# Editing a nanobody against acetyltransferase YpeA

The target is acetyltransferase YpeA from Oscillospiraceae, possibly a single domain of it.

Target sequence: MSVTIAPAVAEQLGEIAAIECAALPAEAWGKQQLANALCDQQQLFLVACAGDGTVVGHILCRVVCGDGELLSLAVSPAARCRGVGRALLQAAQKEALRRGCTAMGLEVRAQNRAAIALYRDQGFIPVGRRRGFYRAPIDDALVMLWQPPRPTQDRSERTAVGGEIEI

Starting nanobody, numbered sequentially along the chain: QVQLVESGGGLVQAGGSLRLSCAASGSTSFSILMGWYRQAPGKQRELVATILLRRSTEYADSVKGRFTISRDNAKNTVYLQMNSLKPEDTAVYYCRHEVYSGGRTYDYWGQGTQVTVSS

Every structure and binding effect here is predicted by computer, and none has been measured in a laboratory.

## Side chains of CDR2 and CDR3

We begin with S56T, in the nanobody's CDR2, which underperforms the starting design in silico. Threonine keeps the hydroxyl and adds a methyl, but neither design docks convincingly, so we have no contacts to reason from.

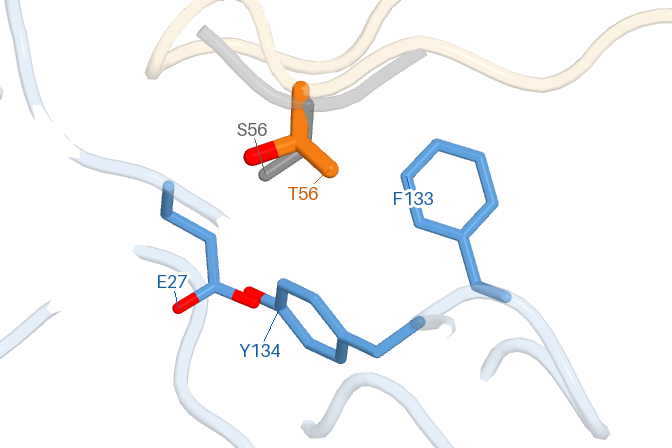
S56T beside target Glu27, Phe133 and Tyr134, with the old binder laid onto the new pose; old side chains are gray, new ones orange and target residues blue. The close-ups each come from a single predicted structure, whose polar contacts are dashed; the discussion ignores those that don't recur across predictions.

Next is R104L, in CDR3, and it also underperforms in silico. A positive charge gives way to a hydrophobic group, and the binder's placement stays uncertain.

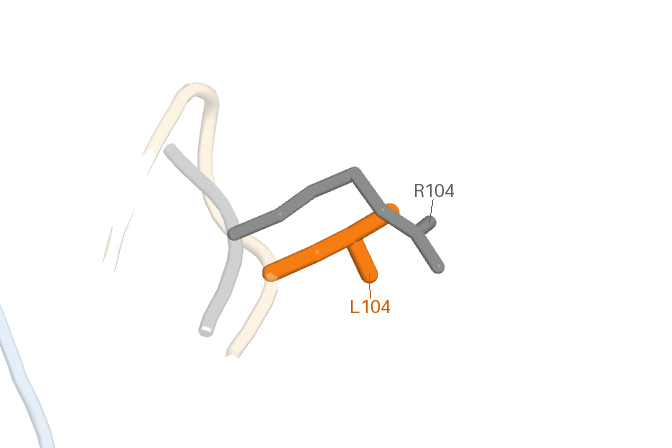
R104L, with the old binder laid onto the new pose and no target residue near enough to draw.

Back in CDR2, S56D underperforms the baseline, still our starting design, in silico. Adding a negative charge yields no dependable complex either.

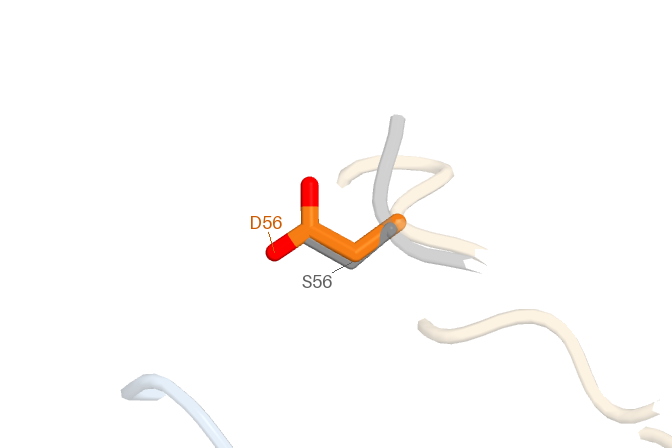
S56D, with the old binder laid onto the new pose and no target residue within drawing range.

With Y100L, in CDR3, we again get a design that underperforms in silico. Leucine replaces an aromatic ring, but without a trustworthy pose we cannot say why that hurts.

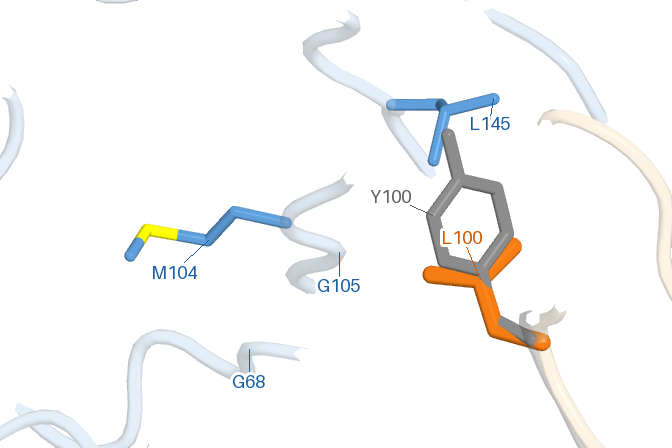
Y100L near target Gly68, Met104, Gly105 and Leu145, with the old binder laid onto the new pose.

## CDR1, CDR3 and the target's C-terminal tail

Now take two edits together, M34T in CDR1 and E98V in CDR3. The pair outperforms the baseline in silico by a wide margin and becomes the new baseline.

For the first time we have a pose we can read. The binder's Val98 rests against Ile167, the target's last residue, while its Thr34 makes no consistent contact. Valine plausibly suits that hydrophobic neighbor better than a charged glutamate does, and threonine could help by shaping the binder itself. No trial separates the two, so the credit is shared.

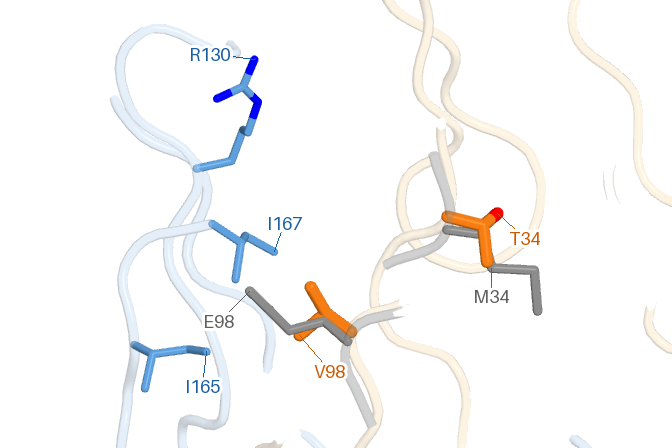
E98V and M34T, with target Arg130, Ile165 and Ile167.

T105R, in CDR3, underperforms this baseline heavily in silico. The binder's Thr105 hydrogen-bonds to the backbone of target Val127 and Gly163 and lies against Ile165. Arginine keeps the Val127 bond but turns to Gly162, giving up the other two partners. The binder's Val98 also loses target Ile167, though new contacts appear elsewhere. A long, charged chain seems a poor substitute for compact threonine here.

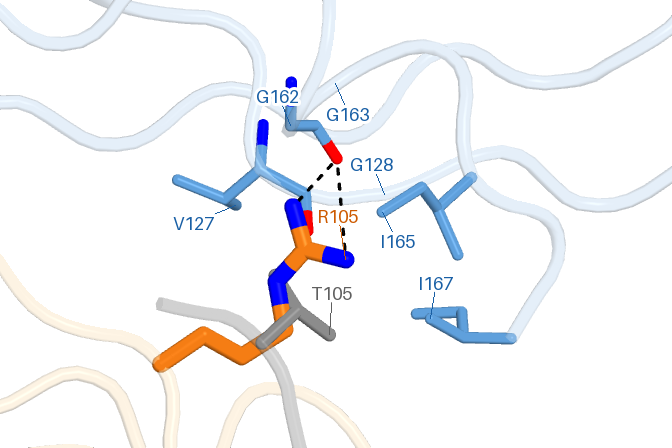
T105R, with target Val127, Gly162, Gly163, Ile165 and Ile167.

Combine L33G in CDR1 with R96Y in CDR3, and the design underperforms badly in silico. In the baseline, binder Leu33 leans on target Ile167, and binder Arg96 just grazes Glu166 and Ile167. Neither replacement holds on to the target. The nanobody repositions, and its Arg54 loses a salt bridge to target Asp67. Removing leucine's hydrophobic surface is a plausible cause, but we cannot divide the blame.

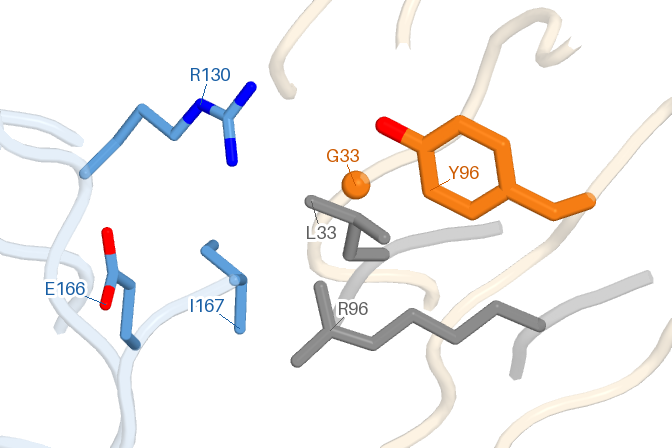
L33G and R96Y, with target Arg130, Glu166 and Ile167.

What about L33W alone? In silico it underperforms by a large margin. Where leucine meets target Ile167, tryptophan leaves us without any reliable docking. The space beside the target's tail may be too tight for a double ring.

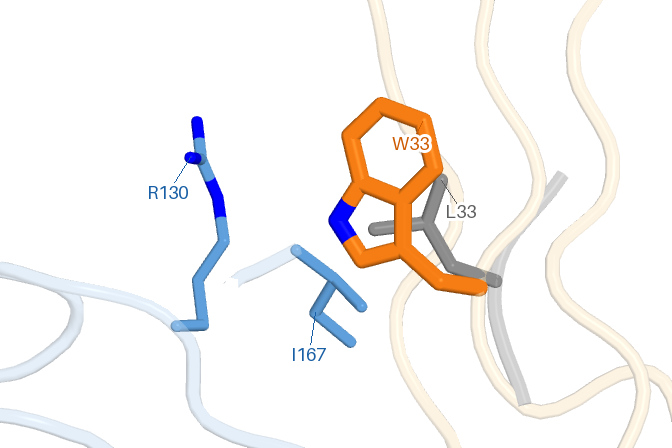
L33W near target Arg130 and Ile167, with the variant laid onto the earlier design's pose.

We return to Y100L, now on the baseline carrying Thr34 and Val98, and it underperforms in silico. The binder's tyrosine spans target Ile125, Val127, Leu145 and Gln147, whereas leucine reaches only Ile125 and Gln147. The nanobody settles differently, gaining contacts with the tail but losing some along the target's strands. A broad ring apparently covers this largely hydrophobic patch better.

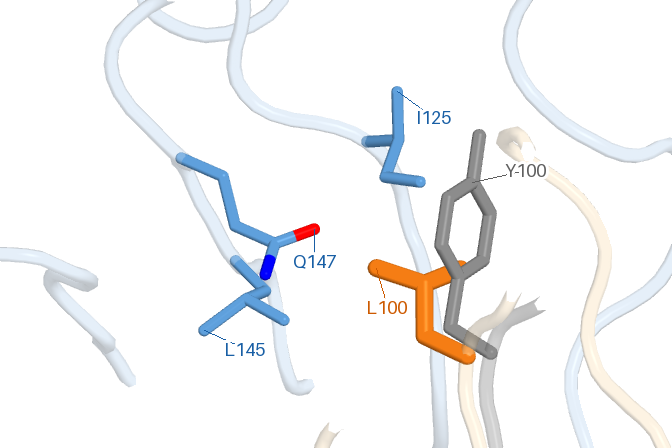
Y100L with target Ile125, Leu145 and Gln147, the old binder laid onto the new pose.

T105L likewise underperforms the baseline in silico. Leucine touches target Val127 and Ile165, but both of threonine's hydrogen bonds to the target backbone disappear. Notice that arginine loses the Ile165 contact and leucine loses the hydrogen bonds. Threonine may be preferred because it supplies both.

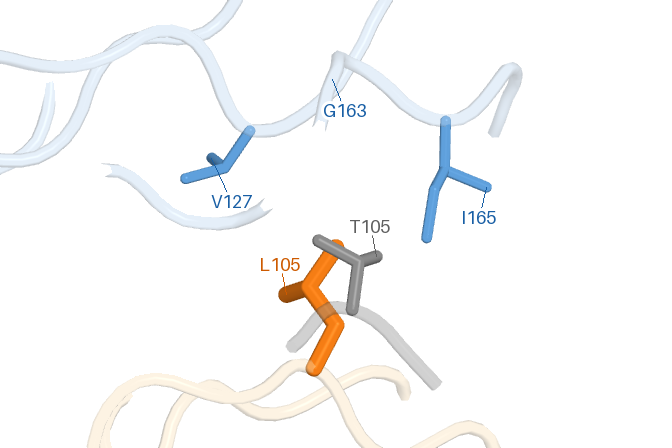
T105L, with target Val127, Gly163 and Ile165.

## Across the target's strands

L52I, in CDR2, only moves a branch point, yet it underperforms sharply in silico. The binder's Leu52 nestles among target Glu107, Phe133 and Val143. Isoleucine leaves all three for Arg130 and Ile167. Nearby, binder Ser56 loses target Phe133, and binder Arg55 ends up near target Arg62, another positive charge. I take this to mean that shape matters here as well as hydrophobicity.

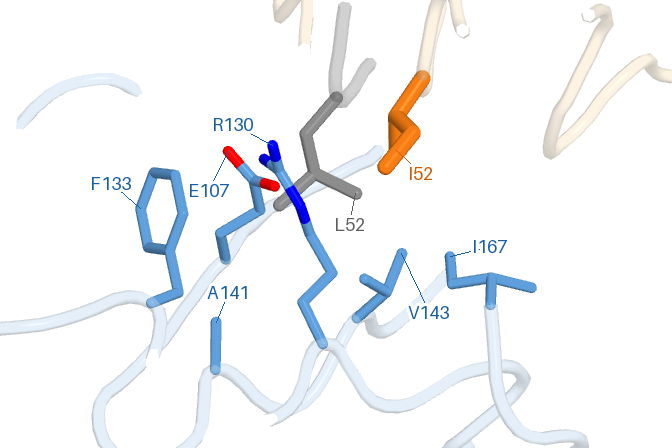
L52I, with target Glu107, Arg130, Phe133, Val143 and Ile167.

In CDR1, F30L greatly underperforms the baseline in silico. The binder's phenylalanine covers target Ala103, Gly105 and Leu145, and leucine retains only Leu145. Alanine and glycine leave a shallow surface on a strand, which a flat ring probably fills more completely. Binder Arg55 again approaches target Arg62.

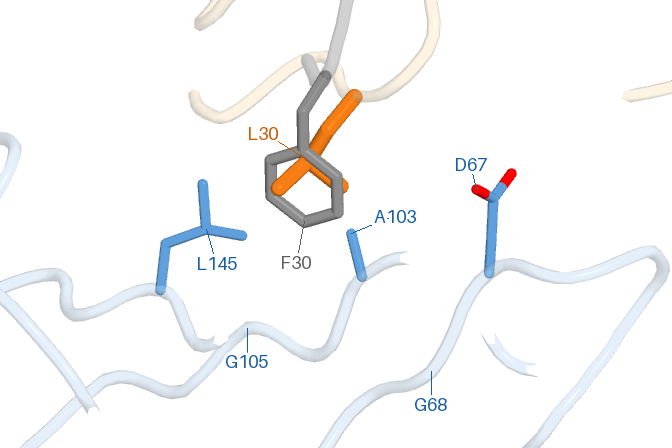
F30L, with target Asp67, Gly68, Ala103, Gly105 and Leu145.

The next trial pairs E58Y in CDR2 with Y100E in CDR3, and it underperforms severely in silico. The first edit removes the binder's salt bridge partner for target Arg130. The second puts a charge where tyrosine covers target Ile125, Val127, Leu145 and Gln147. No credible pose survives, and either edit, or both, could be responsible.

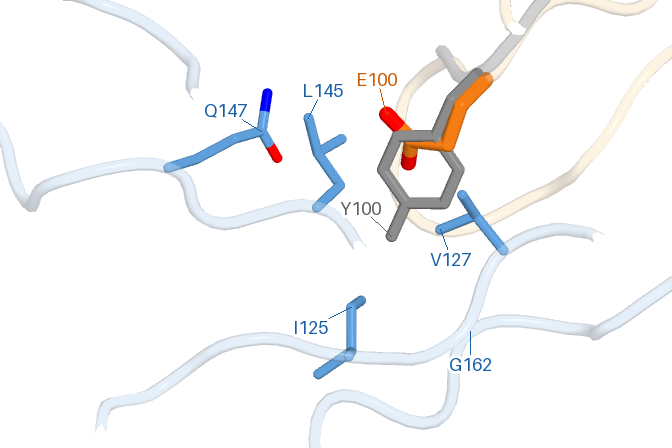
Y100E near target Ile125, Val127, Leu145 and Gln147, with the variant laid onto the earlier design's pose.

## CDR2 beside the target's Asp67 and Glu69

Consider R55S. It outperforms the baseline in silico, and we carry it forward. The binder's arginine forms a salt bridge with target Glu69 and touches Leu71, while serine simply hydrogen-bonds to Glu69. Some neighboring contacts go, but binder Phe30 gains target Asp67, Leu53 gains Gly105, and Arg54 gains Glu69.

Why would giving up a salt bridge help? Perhaps a small polar residue satisfies the glutamate while letting the loop sit closer, without bringing a positive charge toward target Arg62.

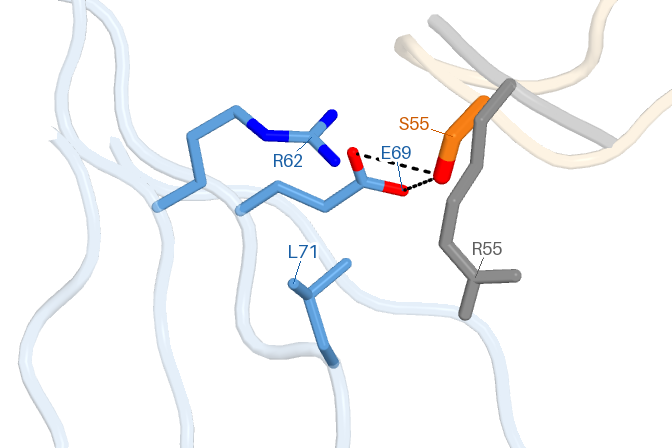
R55S, with target Arg62, Glu69 and Leu71.

One position earlier, R54F outperforms the Ser55 baseline in silico and takes its place. The binder's arginine lies against target Asp67 and Glu69 and forms a salt bridge with Asp67. Phenylalanine gives up that bridge, keeps both surface contacts, and gains a backbone hydrogen bond to Glu69. An exposed salt bridge is often worth little in water, so a ring lying over these residues, with the backbone well placed, may be the better trade.

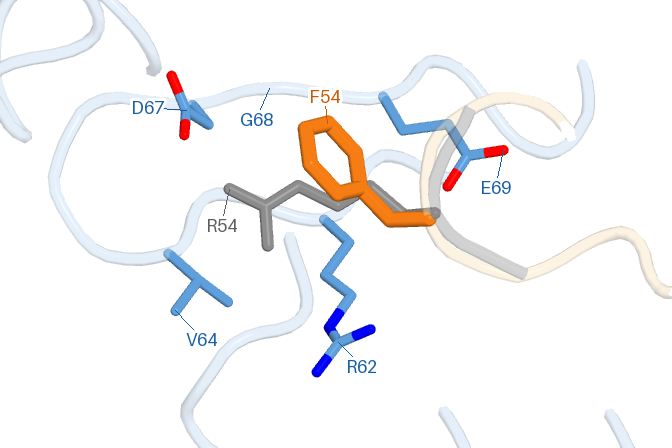
R54F, with target Arg62, Val64, Asp67, Gly68 and Glu69.

On that baseline, S55L underperforms markedly in silico. The binder's Ser55 now makes two kinds of hydrogen bond to target Glu69, one of them a backbone bond. Leucine loses both and rests against target Arg62. New hydrogen bonds form elsewhere, but binder Phe30 lets go of target Asp67, Met104 and Gly105. With arginine and leucine both behind serine, small and polar looks like the preference.

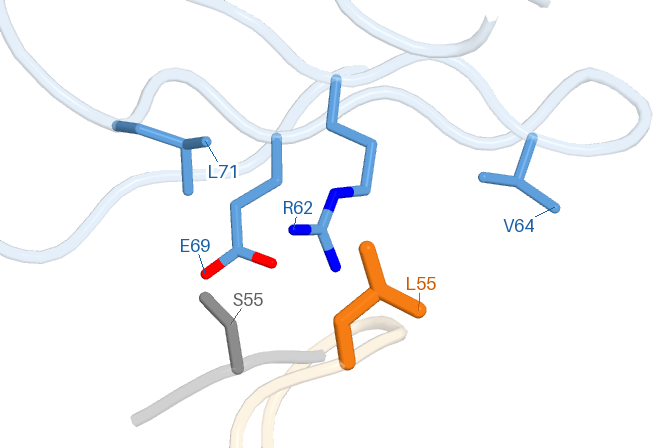
S55L, with target Arg62, Val64, Glu69 and Leu71.

## CDR2 and CDR3 around the target's Val143 and Leu145

L52Y gives a design that strongly underperforms in silico. Like isoleucine, tyrosine abandons target Glu107, Phe133 and Val143 for Arg130 and Ile167. The binder's Thr50 loses its hydrogen bond to target Arg130, and its Leu53 loses Val143. Two quite different replacements end up out of the same niche, which suggests a close fit to leucine.

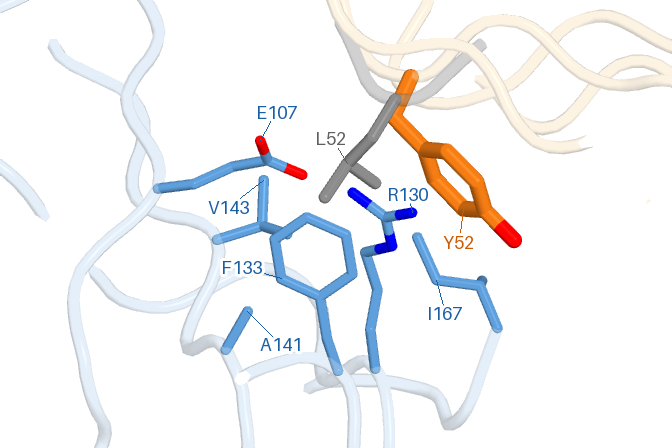
L52Y, with target Glu107, Arg130, Phe133, Val143 and Ile167.

Put Y100L and R104E together in CDR3, and in silico the design underperforms the baseline by a long way. The binder's Leu100 keeps target Leu145 and Gln147 but misses Val127. Its position 104 has no lasting target contact with either charge. The nanobody moves, and its Phe30 loses target Met104 and Gly105. This fits the earlier preference for tyrosine, but the contacts do not tell us what the charge reversal contributes.

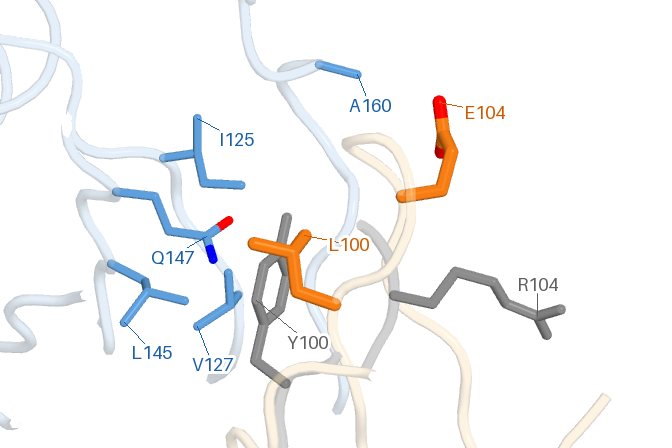
Y100L and R104E, with target Ile125, Val127, Leu145, Gln147 and Ala160.

## What this target wants from a binder

The best design overall carries M34T, E98V, R55S and R54F. It far outperforms the start in silico, and its interface is predicted with confidence.

Its sequence is: QVQLVESGGGLVQAGGSLRLSCAASGSTSFSILTGWYRQAPGKQRELVATILLFSSTEYADSVKGRFTISRDNAKNTVYLQMNSLKPEDTAVYYCRHVVYSGGRTYDYWGQGTQVTVSS

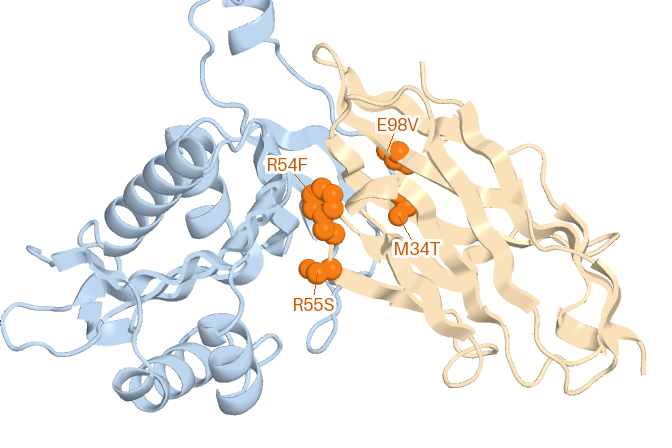
The whole final complex, with the target pale blue, the binder pale orange, and side chains that differ from the start as orange spheres.

Across the target's strands, the predictions favor broad rings and well-fitted hydrophobic side chains. The binder's Phe30 covers target Ala103 to Gly105 and Leu145, and its Tyr100 covers Val127, Leu145 and Gln147. Binder Leu52 fits among target Glu107, Phe133 and Val143. The binder's Ile32 and Leu53 also meet Val143, though neither is varied here.

At the target's tail, they favor modest side chains: binder Leu33 and Val98 against Ile167, and Thr105 touching Ile165 while hydrogen-bonding to the Val127 backbone. Val98 is tested only together with Thr34.

Beside target Asp67 and Glu69, the predictions prefer a ring at binder position 54 and a small hydroxyl at 55 to the original arginines. The binder's Glu58 pairs with target Arg130, though its value is never tested alone.

As for what to avoid, the predictions argue against shrinking the binder's rings at 30 and 100, reshaping its leucine at 52, and adding bulk at 33, 55 or 105. They also caution against assuming that an acidic patch on the target calls for arginine.